# Nanobody substitutions against a bacterial 4-carboxymuconolactone decarboxylase

Target, 4-carboxymuconolactone decarboxylase: MDKELWEKGLAKRKAVLGEEYVNKAMSSADDFNRPFQDMLNEYCWGTIWGDERIPPKVRSMINLGLIAGLNRMEEWELHLRGAIRNGVSREEIQSILHQIAVYAGMPAGVECFRIARRVFAELDGNA

Starting nanobody, numbered sequentially along the chain: QVQLQESGGGLVQAGGSLRLSCAASGNTFSKYSYGWYRQAPGKEREFVAAIYSKDYTDYADSVKGRFTISRDNAKNTVYLQMNSLKPEDTAVYYCASNILTYWGQGTQVTVSS

Predicted complex (target, then binder):
Amino acid sequence: MDKELWEKGLAKRKAVLGEEYVNKAMSSADDFNRPFQDMLNEYCWGTIWGDERIPPKVRSMINLGLIAGLNRMEEWELHLRGAIRNGVSREEIQSILHQIAVYAGMPAGVECFRIARRVFAELDGNA
Amino acid sequence: QVQLQESGGGLVQAGGSLRLSCAASGNTFSKYSYGWYRQAPGKEREFVAAIYSKDYTDYADSVKGRFTISRDNAKNTVYLQMNSLKPEDTAVYYCASNILTYWGQGTQVTVSS
Repeated sequence: MDKELWEKGLAKRKAVLGEEYVNKAMSSADDFNRPFQDMLNEYCWGTIWGDERIPPKVRSMINLGLIAGLNRMEEWELHLRGAIRNGVSREEIQSILHQIAVYAGMPAGVECFRIARRVFAELDGNA
Repeated sequence: QVQLQESGGGLVQAGGSLRLSCAASGNTFSKYSYGWYRQAPGKEREFVAAIYSKDYTDYADSVKGRFTISRDNAKNTVYLQMNSLKPEDTAVYYCASNILTYWGQGTQVTVSS
């Protein structure tokens, strides 16, 4: 384990996904999944999110497309919330959702729209 | 439509405090989430704090414990109380609403060492 990369990754993970969520994920880890949590901090958050050639906002946009294509909807919602935190606007998310529907399939688009509408209502209070 | 106007910025010495205000005009103030973002010269705009429709709050790690976001629905205003300011907090601070649909013009905060 590269401790410096791990700590950089943990800081980036909290910046994107929020400290409360990350602290819960870390504190609930056991002997079985703690090494995997370390891999997440080093590889995903340290190496990829720490590569400043692509700004965090843009990385969130890319991940929304990739995760939708993988059909990992719990992770998609998590990254939607992170994307908003990173500055991806409601209108930019709508445009991303159209791209998901065209390139990953309309059922993926429908599900991601359903999730986005629910998250927006939660954050803005049934507008 | 929502219009946002920030105020309360200025020059302050390190360790000092400032309170930013974001006055919102338009319908449904209490229904929207509000956030503060900041941008230092030559850097990307970054998240500072948010307050959601049920008054849940979120903070960037770099400001947690020092900054507090709050709202006063009677005044249609969102506040950012900034304590223990550091030179790294120097930036233009922007208020945003409705999942970053509406933005204010920004207010300059300068923290001198």

All structures and binding outcomes described here were predicted by computer, and none was measured.

1. The CDR3 substitutions L100W and T101R gave a large predicted gain over the starting nanobody and were carried forward. Leu100 had rested against target Gly87 and Ser89; Trp100 kept those contacts and reached Ile84, hydrogen-bonding to its backbone. Thr101 had only grazed target Arg90, whereas Arg101 formed a salt bridge with Glu91, despite lying near the like charge of Arg90. Either substitution, or both, could explain the gain.

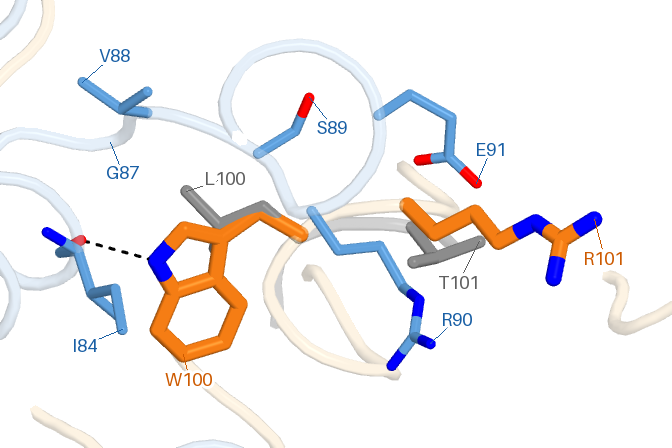
L100W and T101R beside target Ile84, Gly87, Ser89, Arg90 and Glu91, with old side chains gray, new ones orange and target residues blue. Each close-up shows one of several predicted models, with close polar atoms joined by dashes; the discussion ignores those that don't recur across predictions.

2. With Y52I and Y59R in CDR2 and I99T in CDR3, predicted affinity decreased sharply, and the complex could not be modelled reliably. Tyr52 had touched target Leu123, and the Tyr59 backbone had hydrogen-bonded to target Arg85. Ile99 had sat among target Ile84, Arg90, Phe120, Leu123 and Asp124, a partly hydrophobic site that the smaller, polar threonine would probably fill poorly.

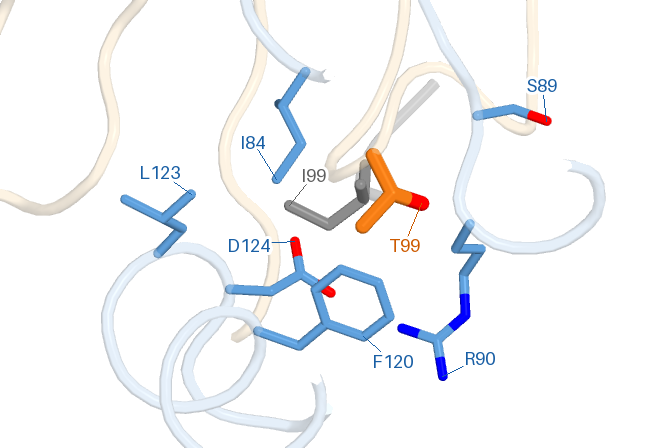
I99T overlaid on the earlier pose, near target Ile84, Phe120 and Leu123.

3. The design carrying K31R in CDR1 and W100F came out far behind in the prediction, with its placement uncertain. Lys31 had only brushed target Asp124 to Asn126. Phenylalanine lacks the ring NH with which Trp100 could bond to the target Ile84 backbone, making W100F the likelier cause.

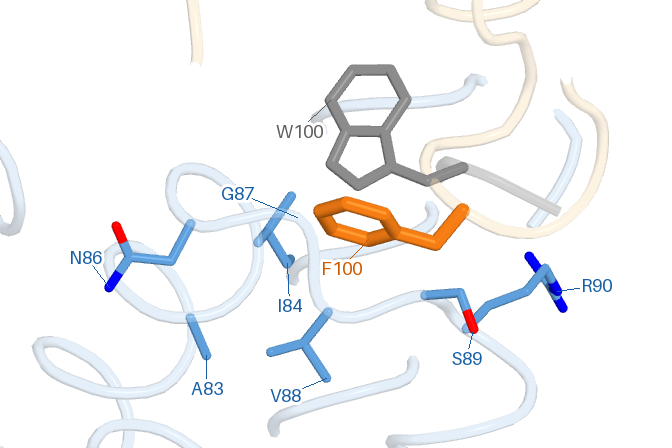
W100F overlaid on the earlier pose, near target Ile84, Gly87 and Ser89.

4. The CDR1 pair Y32F and S33D was strongly disfavored by the calculation, which found no dependable binding arrangement. Tyr32 had been marginal to the interface, but Ser33 had hydrogen-bonded to target Asp124 through both backbone and side chain. An aspartate there would plausibly repel that carboxylate.

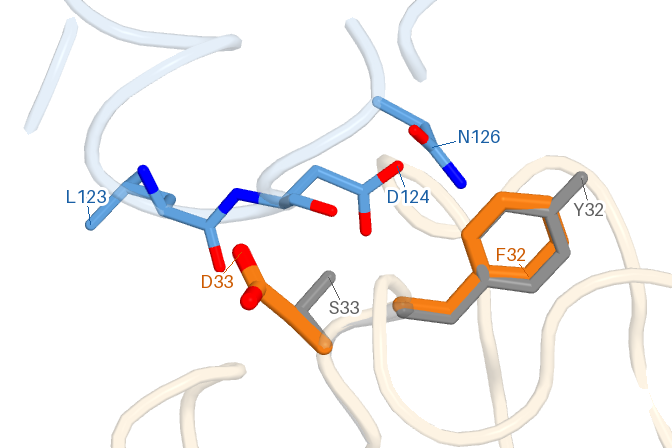
S33D and Y32F overlaid on the earlier pose, near target Leu123, Asp124 and Asn126.

5. Combining S53R in CDR2 with N98D and W100F in CDR3 produced a large predicted loss and an unresolved pose. Ser53 had hydrogen-bonded to the backbones of target Glu122 and Leu123, and Asn98 to target Asp124. Removal of Trp100 was shared with design 3, which added to the suspicion that its indole mattered without isolating it.

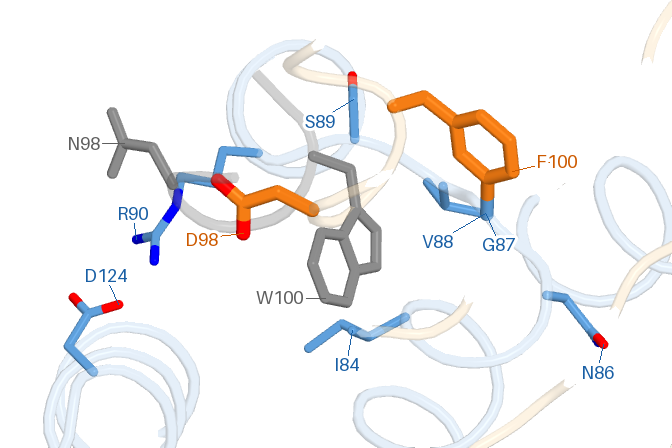
W100F and N98D near target Ile84, Gly87, Arg90 and Asp124.

6. Predicted affinity increased with Y32K and S53N, and this became the best design so far. Where Tyr32 had scarcely met the target, Lys32 lay against Asp124 and hydrogen-bonded to it through its own backbone. Asn53 kept the backbone bond to target Leu123 and touched Gly125, although the bonds from Ser53 to Glu122 and from Asn98 to Asp124 disappeared. A closer fit of CDR1 to this acidic helix end may have outweighed those losses.

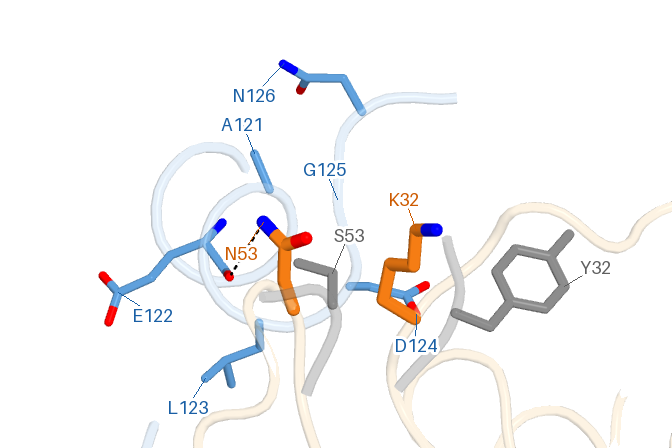
S53N and Y32K beside target Glu122, Leu123, Asp124 and Gly125.

7. D58K in CDR2, together with R101H, fell far behind the best design so far in the prediction and could not be placed with confidence. Asp58 had formed a salt bridge with target Arg85, and Arg101 with target Glu91. Lysine would set like charges together, and the shorter, mostly neutral histidine would be a poor partner for glutamate.

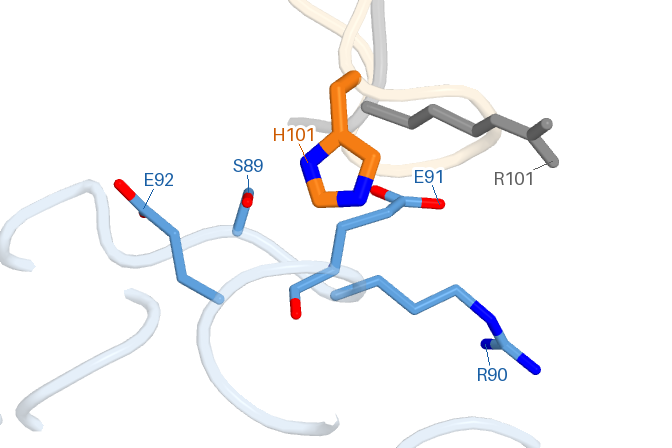
R101H overlaid on the earlier pose, near target Arg90 and Glu91.

8. A large predicted loss followed the CDR2 substitutions Y52P, N53V and Y59D. Pro52 still touched target Leu123, and Val53 retained the backbone bond to it while shifting its contact toward Asp124. Asp59, however, lacked the backbone hydrogen bond that Tyr59 had made to target Arg85. These modest differences did not fully explain the loss; proline may also have strained the loop.

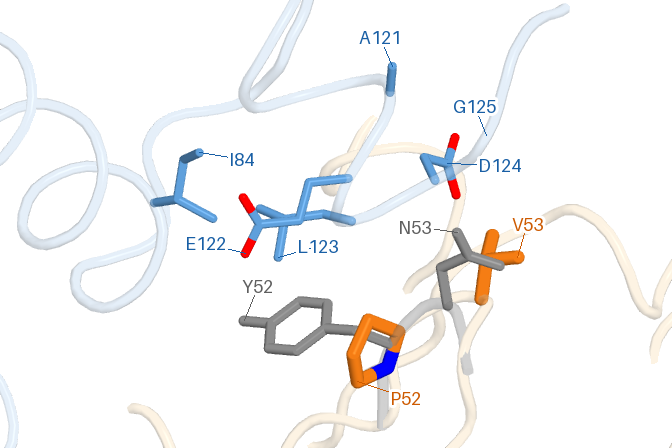
N53V and Y52P beside target Glu122, Leu123 and Asp124.

9. Y56R in CDR2 and N98P left predicted affinity essentially unchanged and were not retained. Tyr56 had made no lasting contact, while Arg56 formed a salt bridge with target Glu122. Pro98, like Asn98, only skimmed target Asp124, and binder Ser33 fitted less closely against that residue. The new ion pair may have been too exposed to add much.

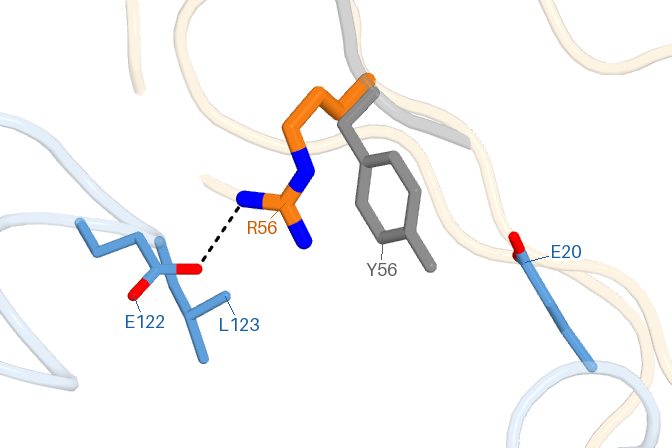
Y56R near target Glu20, Glu122 and Leu123.

10. The calculation strongly disfavored S33D, N53W and D58N, leaving the binding mode uncertain. Aspartate again replaced a hydrogen-bonding partner of target Asp124, tryptophan added bulk where Asn53 had met target Leu123 and Gly125, and Asn58 lacked the charge that had paired with target Arg85. Any of these could have contributed.

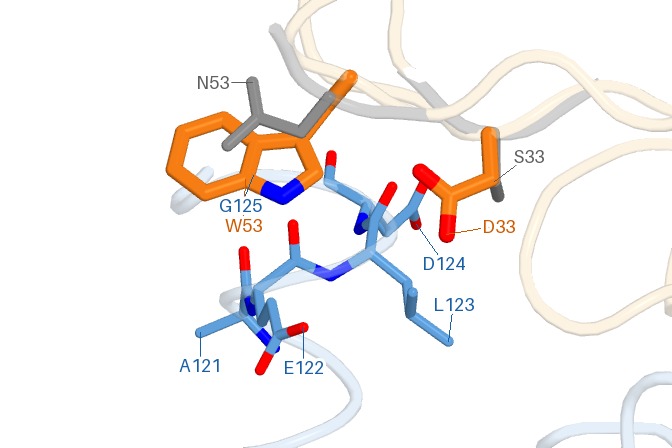
N53W and S33D overlaid on the earlier pose, near target Leu123, Asp124 and Gly125.

11. When CDR3 received I99N, W100I and R101H, predicted affinity dropped steeply and no credible pose emerged. The design put a polar amide where Ile99 had met target Phe120 and Leu123, removed the indole beside target Ile84, and gave up the arginine paired with target Glu91. Their separate costs could not be distinguished.

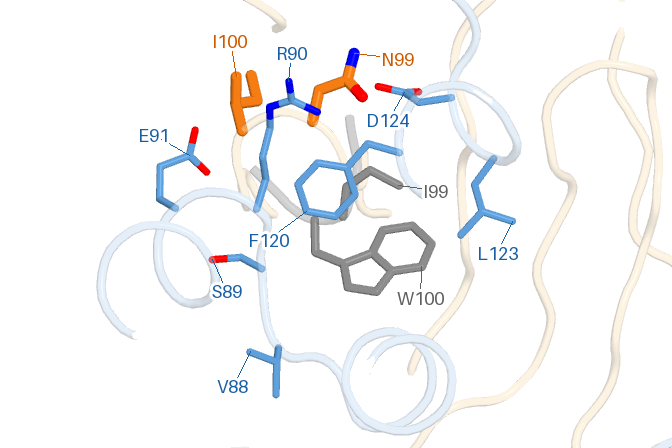
I99N and W100I overlaid on the earlier pose, near target Arg90, Phe120 and Leu123.

12. S33A, Y56K and N98D came out ahead in the prediction and were incorporated into the best design so far. Ala33 lost the serine side-chain bond to target Asp124 but kept the backbone bond and close contact. Lys56, like Tyr56, made no persistent contact. Asp98 turned a glancing approach to target Arg90 into a salt bridge, the most plausible source of the gain, despite its proximity to the like-charged Asp124. N98D alone was therefore unlikely to explain the loss in design 5.

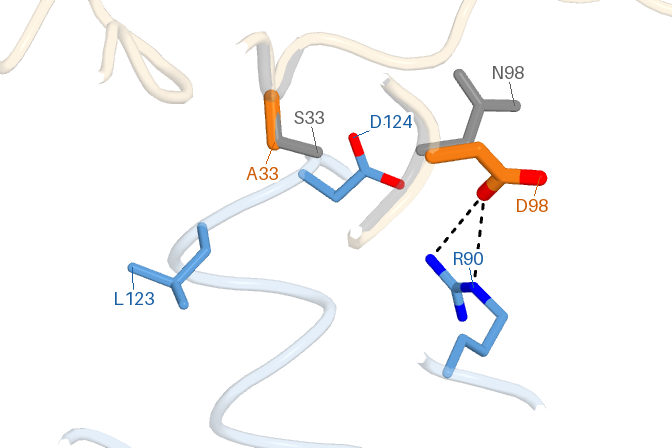
S33A and N98D beside target Arg90, Leu123 and Asp124.

13. A33Y with I99Q brought a large predicted loss. Tyr33 touched target Leu123 instead of bonding to Asp124, and neighboring Lys32 also lost its hydrogen bonds to Asp124. Gln99 kept the backbone bond to target Arg90 but lost the contacts Ile99 had made with Ile84, Phe120, Leu123 and Asp124. This suggested a need for a small residue at 33, a hydrophobic one at 99, or both.

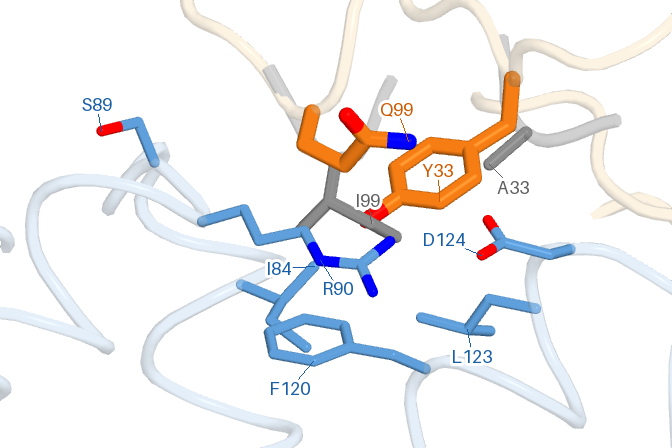
I99Q and A33Y near target Ile84, Arg90, Phe120, Leu123 and Asp124.

14. The design with D58G and D98N finished far behind in the prediction. Gly58 and Asn98 made only slight contact with target Arg85 and Arg90, respectively, where the aspartates had formed salt bridges. Binder Lys32 exchanged its backbone bonds to target Asp124 for a salt bridge, which apparently did not compensate.

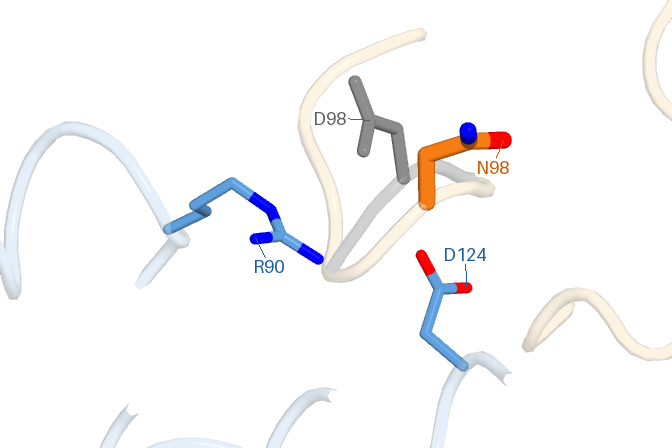
D98N between target Arg90 and Asp124.

15. Predicted affinity decreased greatly with K31E, D58S and I99A, and the modelled arrangement was unreliable. Glu31 introduced negative charge where Lys31 had touched target Asp124, although it also removed a positive charge near Arg90. Ser58 could not form the ion pair with target Arg85, and alanine would probably leave much of the Ile99 site empty.

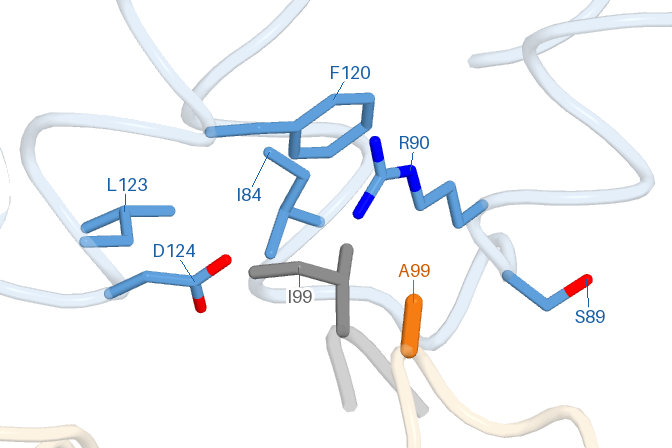
I99A near target Ile84, Arg90, Phe120 and Leu123.

16. Replacing the adjacent CDR1 lysines, through K31N and K32N, was heavily disfavored by the calculation. Both had lain against target Asp124, with Lys32 hydrogen-bonded through its backbone. In the shifted pose, Asn31 had no stable contact, Asn32 only grazed Asp124, and binder Ala33 no longer fitted closely against it. The lysines may have helped hold the loop beside this acidic residue.

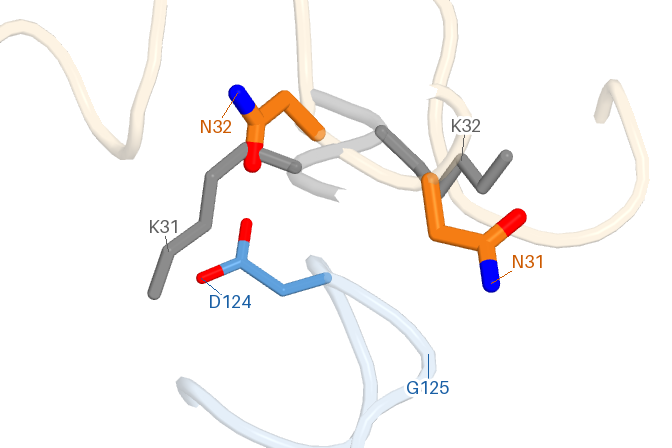
K31N and K32N near target Asp124 and Gly125, with the old binder overlaid on the new pose.

17. S30E in CDR1 and I99L came out about level with the best design so far in the prediction and were not adopted. Ser30 had been peripheral, and Glu30 made no steady contact. Leu99 preserved the backbone bond to target Arg90 and contact with Phe120 and Asp124, though not with Ile84 or Leu123. Binder Lys31 gained a backbone bond to target Gly125 as Lys32 lost its bonds to Asp124. A similarly sized aliphatic residue thus seemed acceptable at 99.

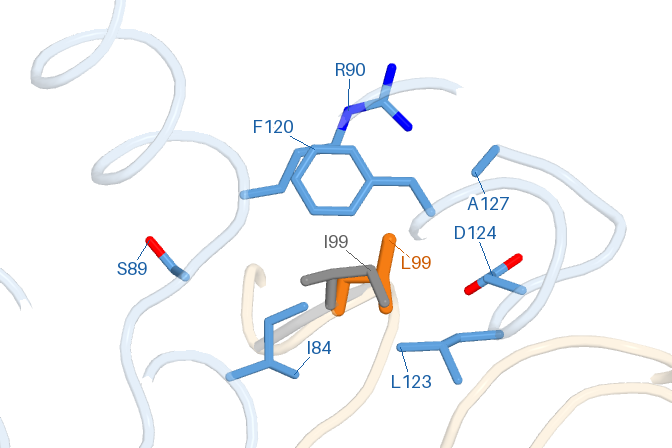
I99L among target Ile84, Arg90, Phe120, Leu123 and Asp124.

18. K32V and N53L led to a large predicted loss. Lys32 and Asn53 had made backbone hydrogen bonds to target Asp124 and Leu123, respectively, whereas neither replacement stayed in contact with the target. Although those bonds involved the main chain, the side chains may have helped position the loops to make them.

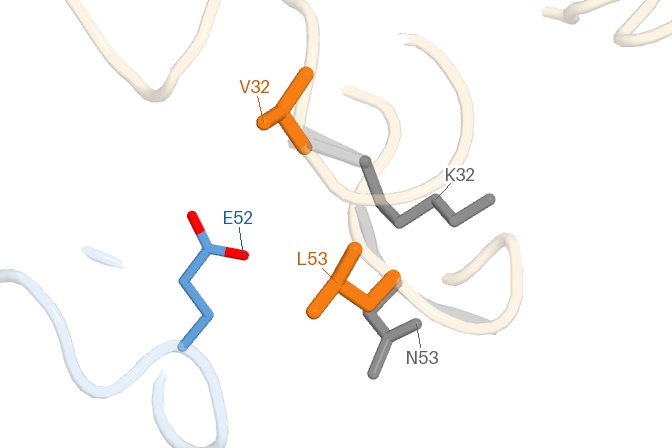
N53L and K32V with target Glu52, the old binder overlaid on the new pose.

Design 12 was the best overall, with a confidently modelled interface and predicted affinity far above that of the start. It carried Y32K, S33A, S53N, Y56K, N98D, L100W and T101R.

Final sequence: QVQLQESGGGLVQAGGSLRLSCAASGNTFSKKAYGWYRQAPGKEREFVAAIYNKDKTDYADSVKGRFTISRDNAKNTVYLQMNSLKPEDTAVYYCASDIWRYWGQGTQVTVSS

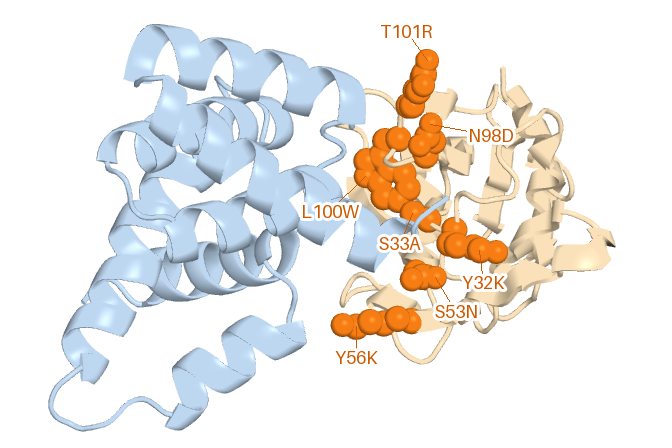
The final complex, with the target pale blue, the binder pale orange and the side chains that differ from the start as orange spheres.

The predictions favored a CDR3 with aspartate at 98 facing target Arg90, isoleucine or leucine at 99 against Phe120, tryptophan at 100 beside Ile84 and Gly87, and arginine at 101 facing Glu91. Around target Leu123 to Gly125, they favored lysines at binder positions 31 and 32, a small residue at 33 and a compact polar one at 53. Target Arg85 was best met by binder Asp58, supported by Tyr59 and the unvaried framework residues Tyr37 and Phe47. Positions 30 and 56 appeared more permissive.

Because substitutions were always combined, individual preferences remained inferences. On that basis, the calculations argued against acidic or bulky residues at 33, large or hydrophobic ones at 53, small or polar ones at 99, replacing Trp100, and removing the charges that paired with target Arg85, Arg90 and Glu91.